The target was IscA from Pseudonocardiaceae, an iron-binding protein involved in iron-sulfur cluster assembly. The site lay mostly on its strands, where hydrophobic and charged side chains sit close together.

Target sequence: MTARRAPEGRTVLDIDETAISAIKELTDAAGVAPRGGLRIARTPDQRFDLSIAARPGGDDEVVTSEDGARVFLEPRAAEVLSEKVLDVRTDDDGRFHFGVYPKL

The binder was a 118-residue nanobody, numbered sequentially along its chain, which started as: QWQLVESGGGLVQAGGSLRLSCTASGFTVSTQVMGWYRQTAGNEREWVAFIKTDGGTRYADSVKGRFTISRDNAKNTVYLQMNSLKPEDTAVYYCATIEYLDDDKQSWGQGTPVTVSS

The two are predicted to dock like this:
């Protein structure tokens, strides 16, 4: 199965080291490492749906970090998150909250 | 409610310095990726600097070496030290959290104007 490539001329989402660590922790805890990943989809109401998935959807763009963390981007999410860096904060309850900021 | 209040803007001659402050209420700045953005009239906001939860920093190329972002967790405040100011640094400067994907919480301040005269 071949993952969907990014559209021509667009850079893919970058994954910060802190987000890499969080994704690996989540995929290990869910029992889907090393091939599983964080899936990000764009909802019809222009929000995001985040989940831990064992494999990408058929049209997903797959971004793999140097350390093997994987992010699966539904096509609309891939477009909106182009030119961004994925990062994460941990709240007081230990939950991860993923966010983005622009690439340099 | 999460609130951000910027201060420290003003009029300064080229080559001068200013320190902007951004004080948060309703949340702790050290638990967020915090950023400074700026906007000139008729243009979109551009990012300037970020400080990550681990203390790491990132800068736009146009300000690298001249601007320094920092925070004081005891005062719940993020700073932007702006040195060697140029007329092209003239803008309204905004403090903000980053955009989080799992909710709509991105908080912005009202901005603090900076004018750099030649």
């Amino acid at each position: 199965m071949t993952a969907r490539r990014a559209p021509e001329g667009r850079t893919v989402l970058d994954i910060d080291e802190t987000a890499i660590s969080a994704i690996k922790e989540l995929t290990d805890a869910a029992g889907v490492a090393p091939r599983g990943g964080l899936r990000i989809a764009r909802t019809p109401d222009q929000r995001f749906d985040l989940s831990i998935a064992a494999r990408p959807g058929g049209d997903d763009e797959v971004v793999t970090s140097e350390d093997g963390a994987r992010v699966f981007l539904e096509p609309r999410a891939a477009e909106v998150l182009s030119e961004k860096v994925l990062d994460v904060r941990t709240d007081d309850d230990g939950r991860f909250h993923f966010g983005v900021y622009p690439k340099l | 409610q999460w609130q951000l209040v910027e201060s420290g803007g003003g009029l300064v001659q080229a080559g001068g310095s200013l320190r902007l402050s951004c004080t948060a209420s309703g949340f702790t700045v050290s638990t967020q990726v915090m950023g400074w953005y700026r906007q000139t009239a008729g243009n979109e906001r551009e990012w300037v600097a970020f400080i990550k939860t681990d203390g790491g920093t990132r800068y736009a190329d146009s300000v690298k070496g001249r601007f320094t972002i920092s925070r004081d967790n005891a005062k719940n405040t993020v700073y932007l030290q702006m040195n060697s100011l140029k007329p092209e640094d003239t803008a309204v400067y905004y403090c903000a959290t980053i955009e989080y994907l799992d909710d709509d919480k991105q908080s912005w301040g009202q901005g603090t104007p900076v004018t750099v005269s030649s």

All structures and outcomes here were computed rather than measured, and real binding may differ.

At the start, the binder's CDR3 loop ran along the target strand from His97 to Tyr101, held by backbone hydrogen bonds. Binder Val33, Trp47 and Phe50 covered target Tyr101, Pro102 and Leu104, while binder Lys52 paired with target Asp16. Each design was compared with the best so far, called the reference, and only predicted improvements were kept.

D103E was expected to leave binding about as it was. In CDR3, Asp103 only grazed target Arg47, whereas the longer glutamate formed a salt bridge with target Arg89 and a hydrogen bond to His97. These plausible contacts brought no clear benefit, so the start remained the reference.

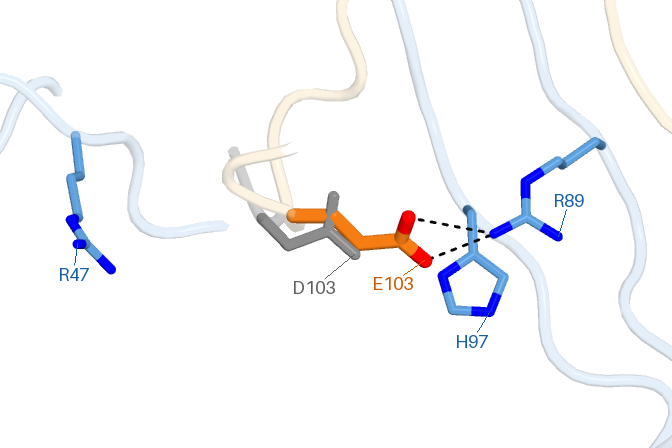
D103E beside target Arg47, Arg89 and His97, with the old side chain gray, the new one orange and target residues blue. These views use one predicted model apiece and draw its polar contacts as dashes; the text follows the consensus of the predictions, so the two can differ.

D54N improved predicted affinity and became the reference. Asp54 in CDR2 had no stable partner, but asparagine hydrogen-bonded to target Glu17, and binder Val33 gained contact with target Asp87. A neutral amide probably suited the nearby glutamate better than another negative charge.

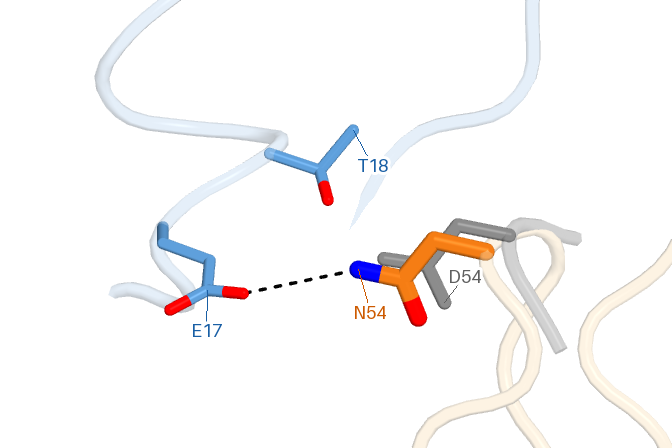
D54N beside target Glu17 and Thr18.

D102S with D104Y gave a far worse predicted binder. In the reference CDR3, Asp102 hydrogen-bonded to target His97 and Asp104 formed a salt bridge with target Arg47. The variant could not be placed reliably, so its contacts were unknown, and neither substitution could be blamed alone.

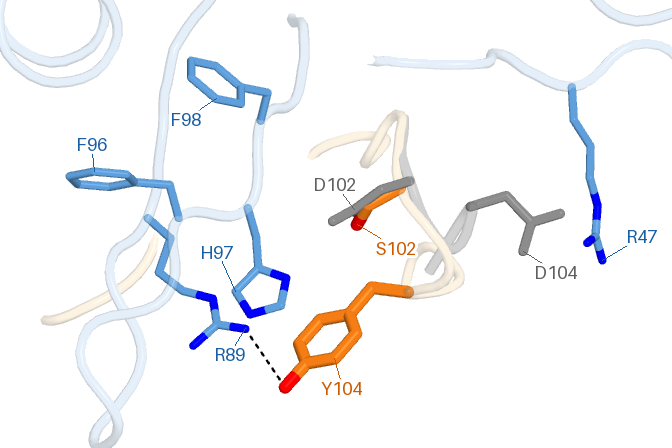
D102S and D104Y among target Arg47, Arg89, Phe96, His97 and Phe98.

The design with N54K and Y100R was predicted to bind far less avidly than the reference. It replaced the amide facing target Glu17 and the CDR3 ring lying against target Arg89, His97 and Gly99. No trustworthy arrangement emerged. An arginine near Arg89 might be repelled, but the paired substitutions left that untested.

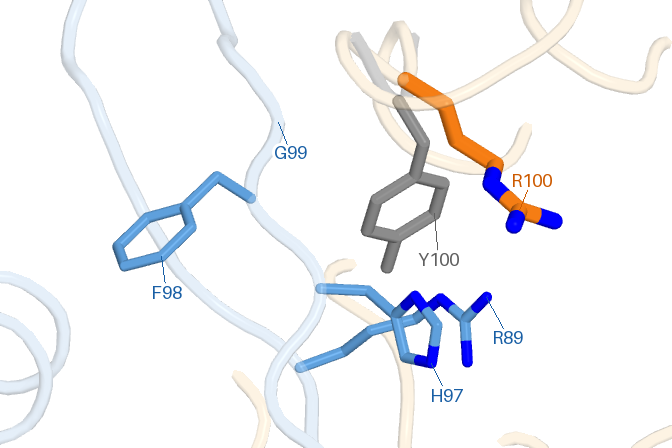
Y100R beside target Arg89, His97, Phe98 and Gly99.

D104N was expected to leave binding roughly unchanged and was not kept. The salt bridge to target Arg47 gave way to packing against that residue and a hydrogen bond to the backbone of target Gln46. The charge therefore seemed dispensable when a similarly sized polar group replaced it.

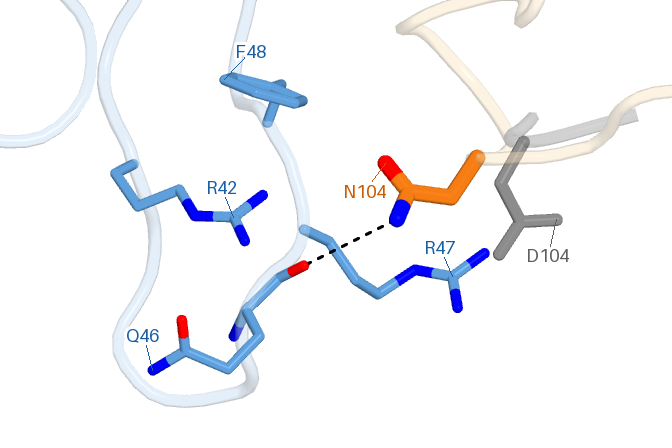
D104N near target Arg42, Gln46, Arg47 and Phe48.

I98F diminished predicted affinity. Ile98 in CDR3 rested on target Gly99, Val100 and Tyr101, and the ring exchanged Tyr101 for Asp87 and Val88. Other contacts shifted too, including loss of the bond from binder Asn54 to target Glu17, suggesting that the extra bulk disturbed the binder's seating.

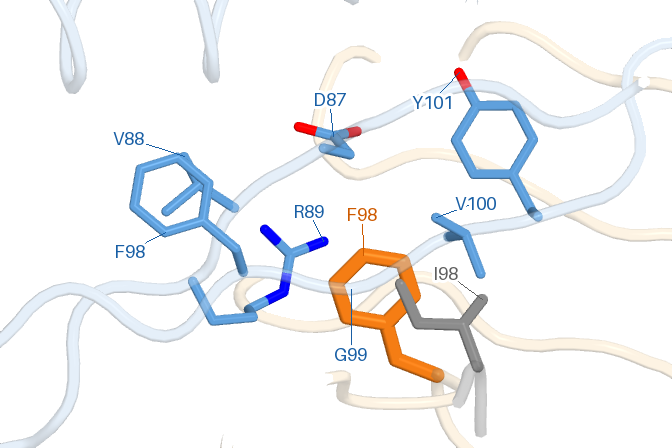
I98F among target Asp87, Val88, Gly99, Val100 and Tyr101.

D102Y made a worse binder in the prediction. Tyrosine gave up the hydrogen bond and packing with target His97 and merely brushed Arg47 and Phe98, while binder Leu101 lost contact with target Leu81. A short polar side chain apparently fitted better here.

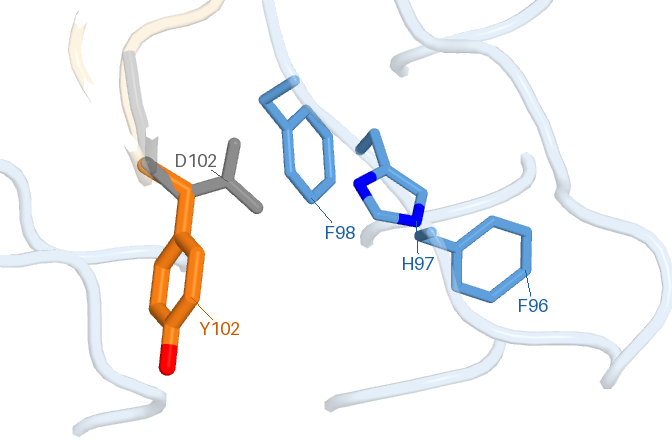
D102Y beside target Phe96, His97 and Phe98.

The design with D103L was expected to bind less avidly than the reference. Aspartate had only skirted target Arg89, whereas leucine packed against target His97. That added contact may not have repaid the loss of an acid near a positive charge.

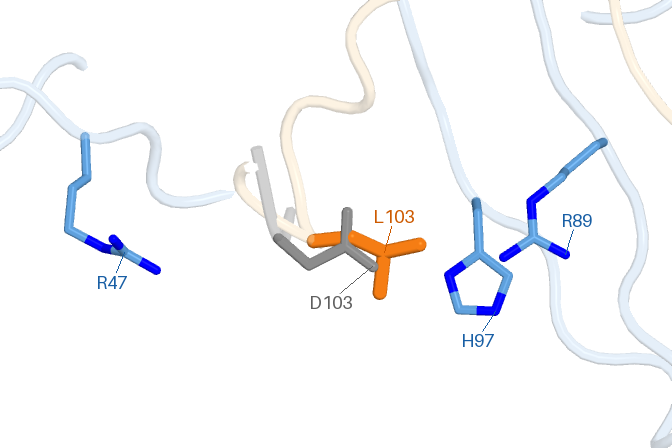
D103L near target Arg47, Arg89 and His97.

F50W was expected to improve binding and joined D54N in the reference. Phe50 in CDR2 lay against target Tyr101 and Pro102, while tryptophan contacted Tyr101 and Leu104. The broader ring may have covered this patch better, although a new salt bridge from binder Asp103 to target Arg89 could also have contributed.

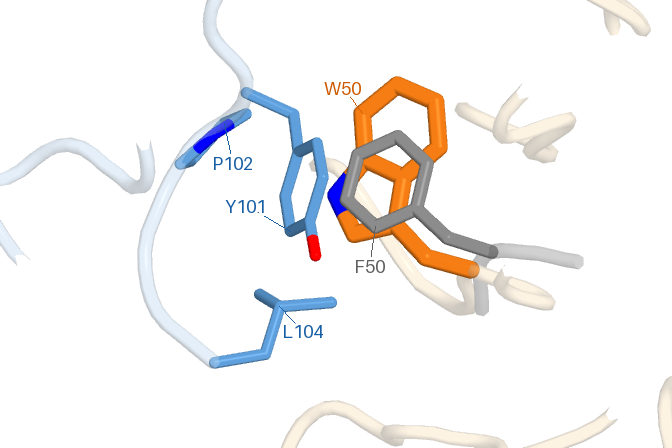
F50W beside target Tyr101, Pro102 and Leu104.

With R58Y and Y59F, predicted affinity fell sharply. Arg58 in CDR2 had packed against target Leu104 and hydrogen-bonded to its backbone, but tyrosine found no lasting partner. Binder position 59 hardly met Leu104 with either ring. Losing arginine was the likelier cause, though it was not isolated.

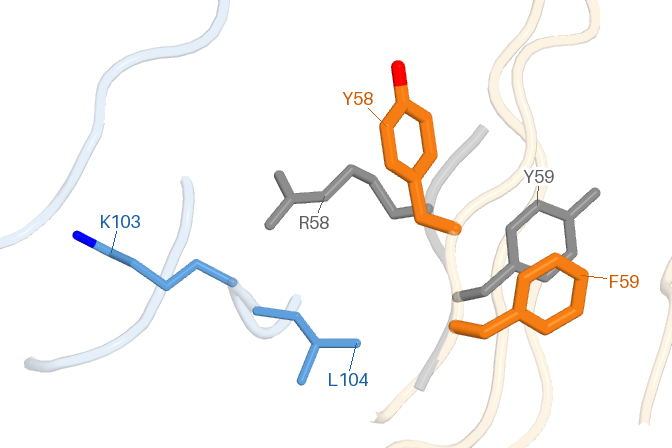
R58Y and Y59F near target Lys103 and Leu104.

T31L produced a worse predicted binder. Threonine and leucine at this CDR1 position both made only glancing contact with target Arg89, so the contacts did not explain the result.

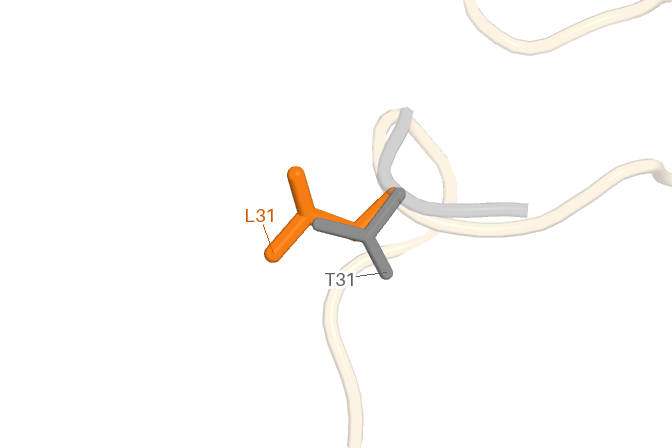
T31L, with no target residue close enough to be drawn.

The design with E99Y was predicted to bind more avidly and became the reference. This CDR3 position kept its backbone hydrogen bond with target Val100, while the ring added packing against target Phe48 and Val100. Those hydrophobic neighbors probably suited tyrosine better than glutamate, even though binder Arg58 stopped packing against target Leu104.

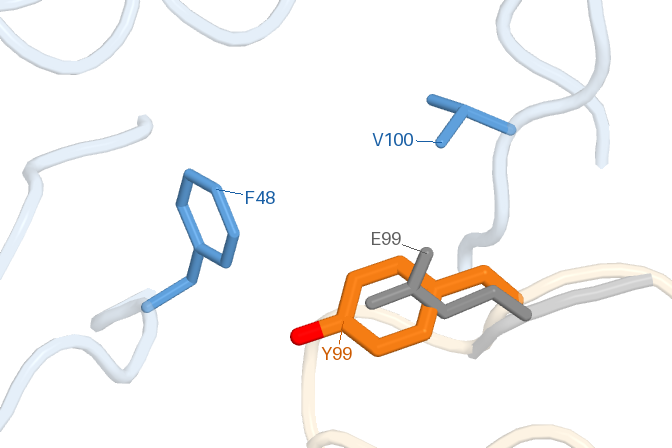
E99Y beside target Phe48 and Val100.

R58N with L101Y was expected to weaken binding greatly. Binder Arg58 had bonded to the backbone of target Lys103, and Leu101 in CDR3 had nestled among target Ile40, Phe48, Leu50, Leu81 and Val100. The variant's placement was uncertain. Tyrosine may have been too large and polar for that pocket, but R58N could have shared responsibility.

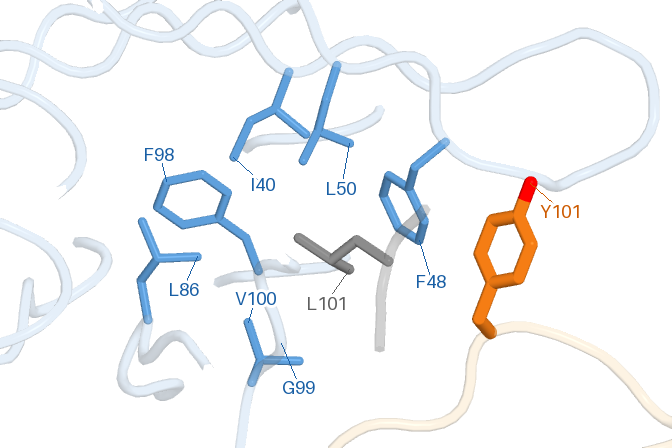
L101Y laid onto the earlier design's pose, among target Ile40, Phe48, Leu50, Phe98 and Val100.

I98K left predicted affinity far below that of the reference. Lysine formed a salt bridge with target Asp87 but lost isoleucine's contact with Tyr101, and binder Tyr100 came away from target Gly99. New hydrogen bonds elsewhere did not compensate. Like phenylalanine, lysine may have fitted poorly, with the added cost of partly burying a charge.

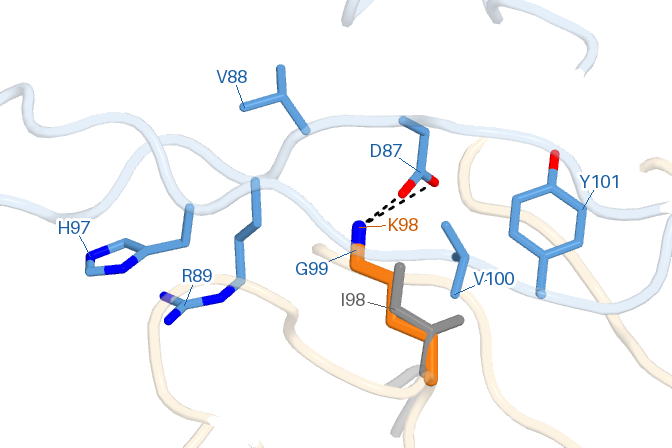
I98K among target Asp87, Arg89, Gly99 and Tyr101.

W50F with D103E gave a better predicted binder, and both were kept. The restored phenylalanine contacted target Tyr101 and Pro102, as tryptophan did in the reference. Where Asp103 had made only marginal contact, glutamate formed a salt bridge with target Arg89 and packed against His97. Binder Asp102 gained a hydrogen bond to the backbone of target Phe98, although binder Tyr99 lost packing against target Val100 and binder Lys105 approached the like-charged Arg89. Earlier, D103E alone had been neutral and tryptophan had been preferred, so their effects probably depended on the surrounding sequence.

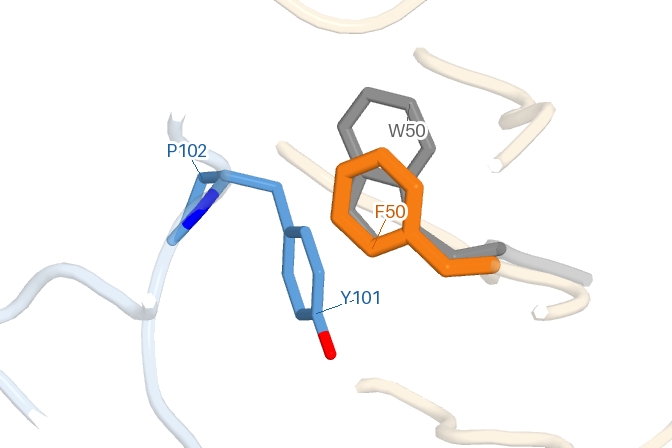
W50F beside target Tyr101 and Pro102.

The design with R58W and D102L was expected to bind far less avidly than the reference. Tryptophan packed against target Leu104, which arginine had only grazed, but binder Trp47 lost its contact there. Leucine could not make aspartate's hydrogen bonds to target His97 and Phe98, and binder Tyr100 and Leu101 lost some packing. This echoed D102Y, though the substitutions' effects could not be separated.

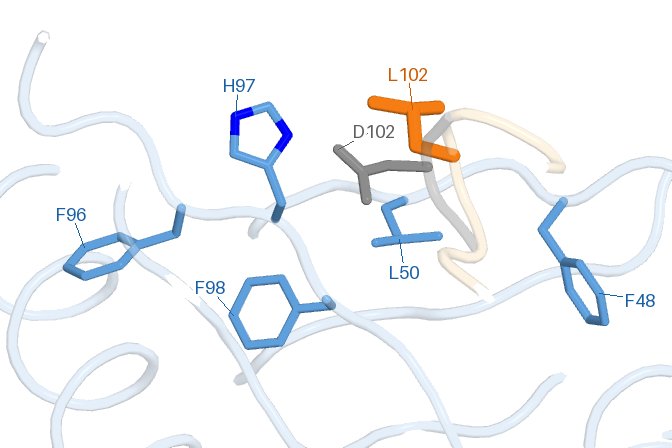
D102L near target Phe48, Leu50, His97 and Phe98.

The best design overall carried D54N, E99Y and D103E, with position 50 back at phenylalanine, and was predicted to bind far better than the start.

Final sequence: QWQLVESGGGLVQAGGSLRLSCTASGFTVSTQVMGWYRQTAGNEREWVAFIKTNGGTRYADSVKGRFTISRDNAKNTVYLQMNSLKPEDTAVYYCATIYYLDEDKQSWGQGTPVTVSS

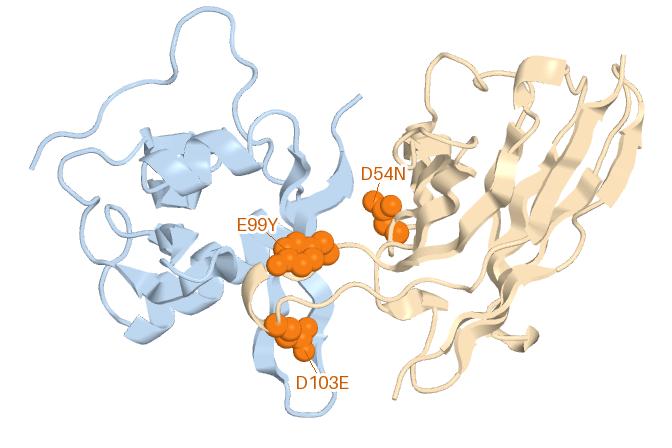
The whole final complex, with the target pale blue, the binder pale orange and the side chains changed by D54N, E99Y and D103E as orange spheres.

Taken together, the predictions favored a CDR3 that paired its backbone with target Phe98 and Val100 and supplied well-fitting side chains along the way. These were a compact, hydrophobic Ile98, an aromatic Tyr99 against target Phe48, Tyr100 across target Arg89 and His97, and Leu101 in the hydrophobic pocket. The following binder positions did best with polar groups: Asp102 at target His97, an acid at 103 near target Arg89, and aspartate or asparagine at 104 by target Arg47.

Outside CDR3, the predictions favored an aromatic residue at binder position 50 over target Tyr101 and a neutral amide at 54. Binder Trp47 and Lys52 kept their contacts but were never varied. The substitutions to avoid were a ring or positive charge at 98, bulky or hydrophobic residues at 102, and leucine at 31 or 103. Replacing binder Arg58, Tyr100 or Leu101 also looked risky, though each was changed only alongside another residue.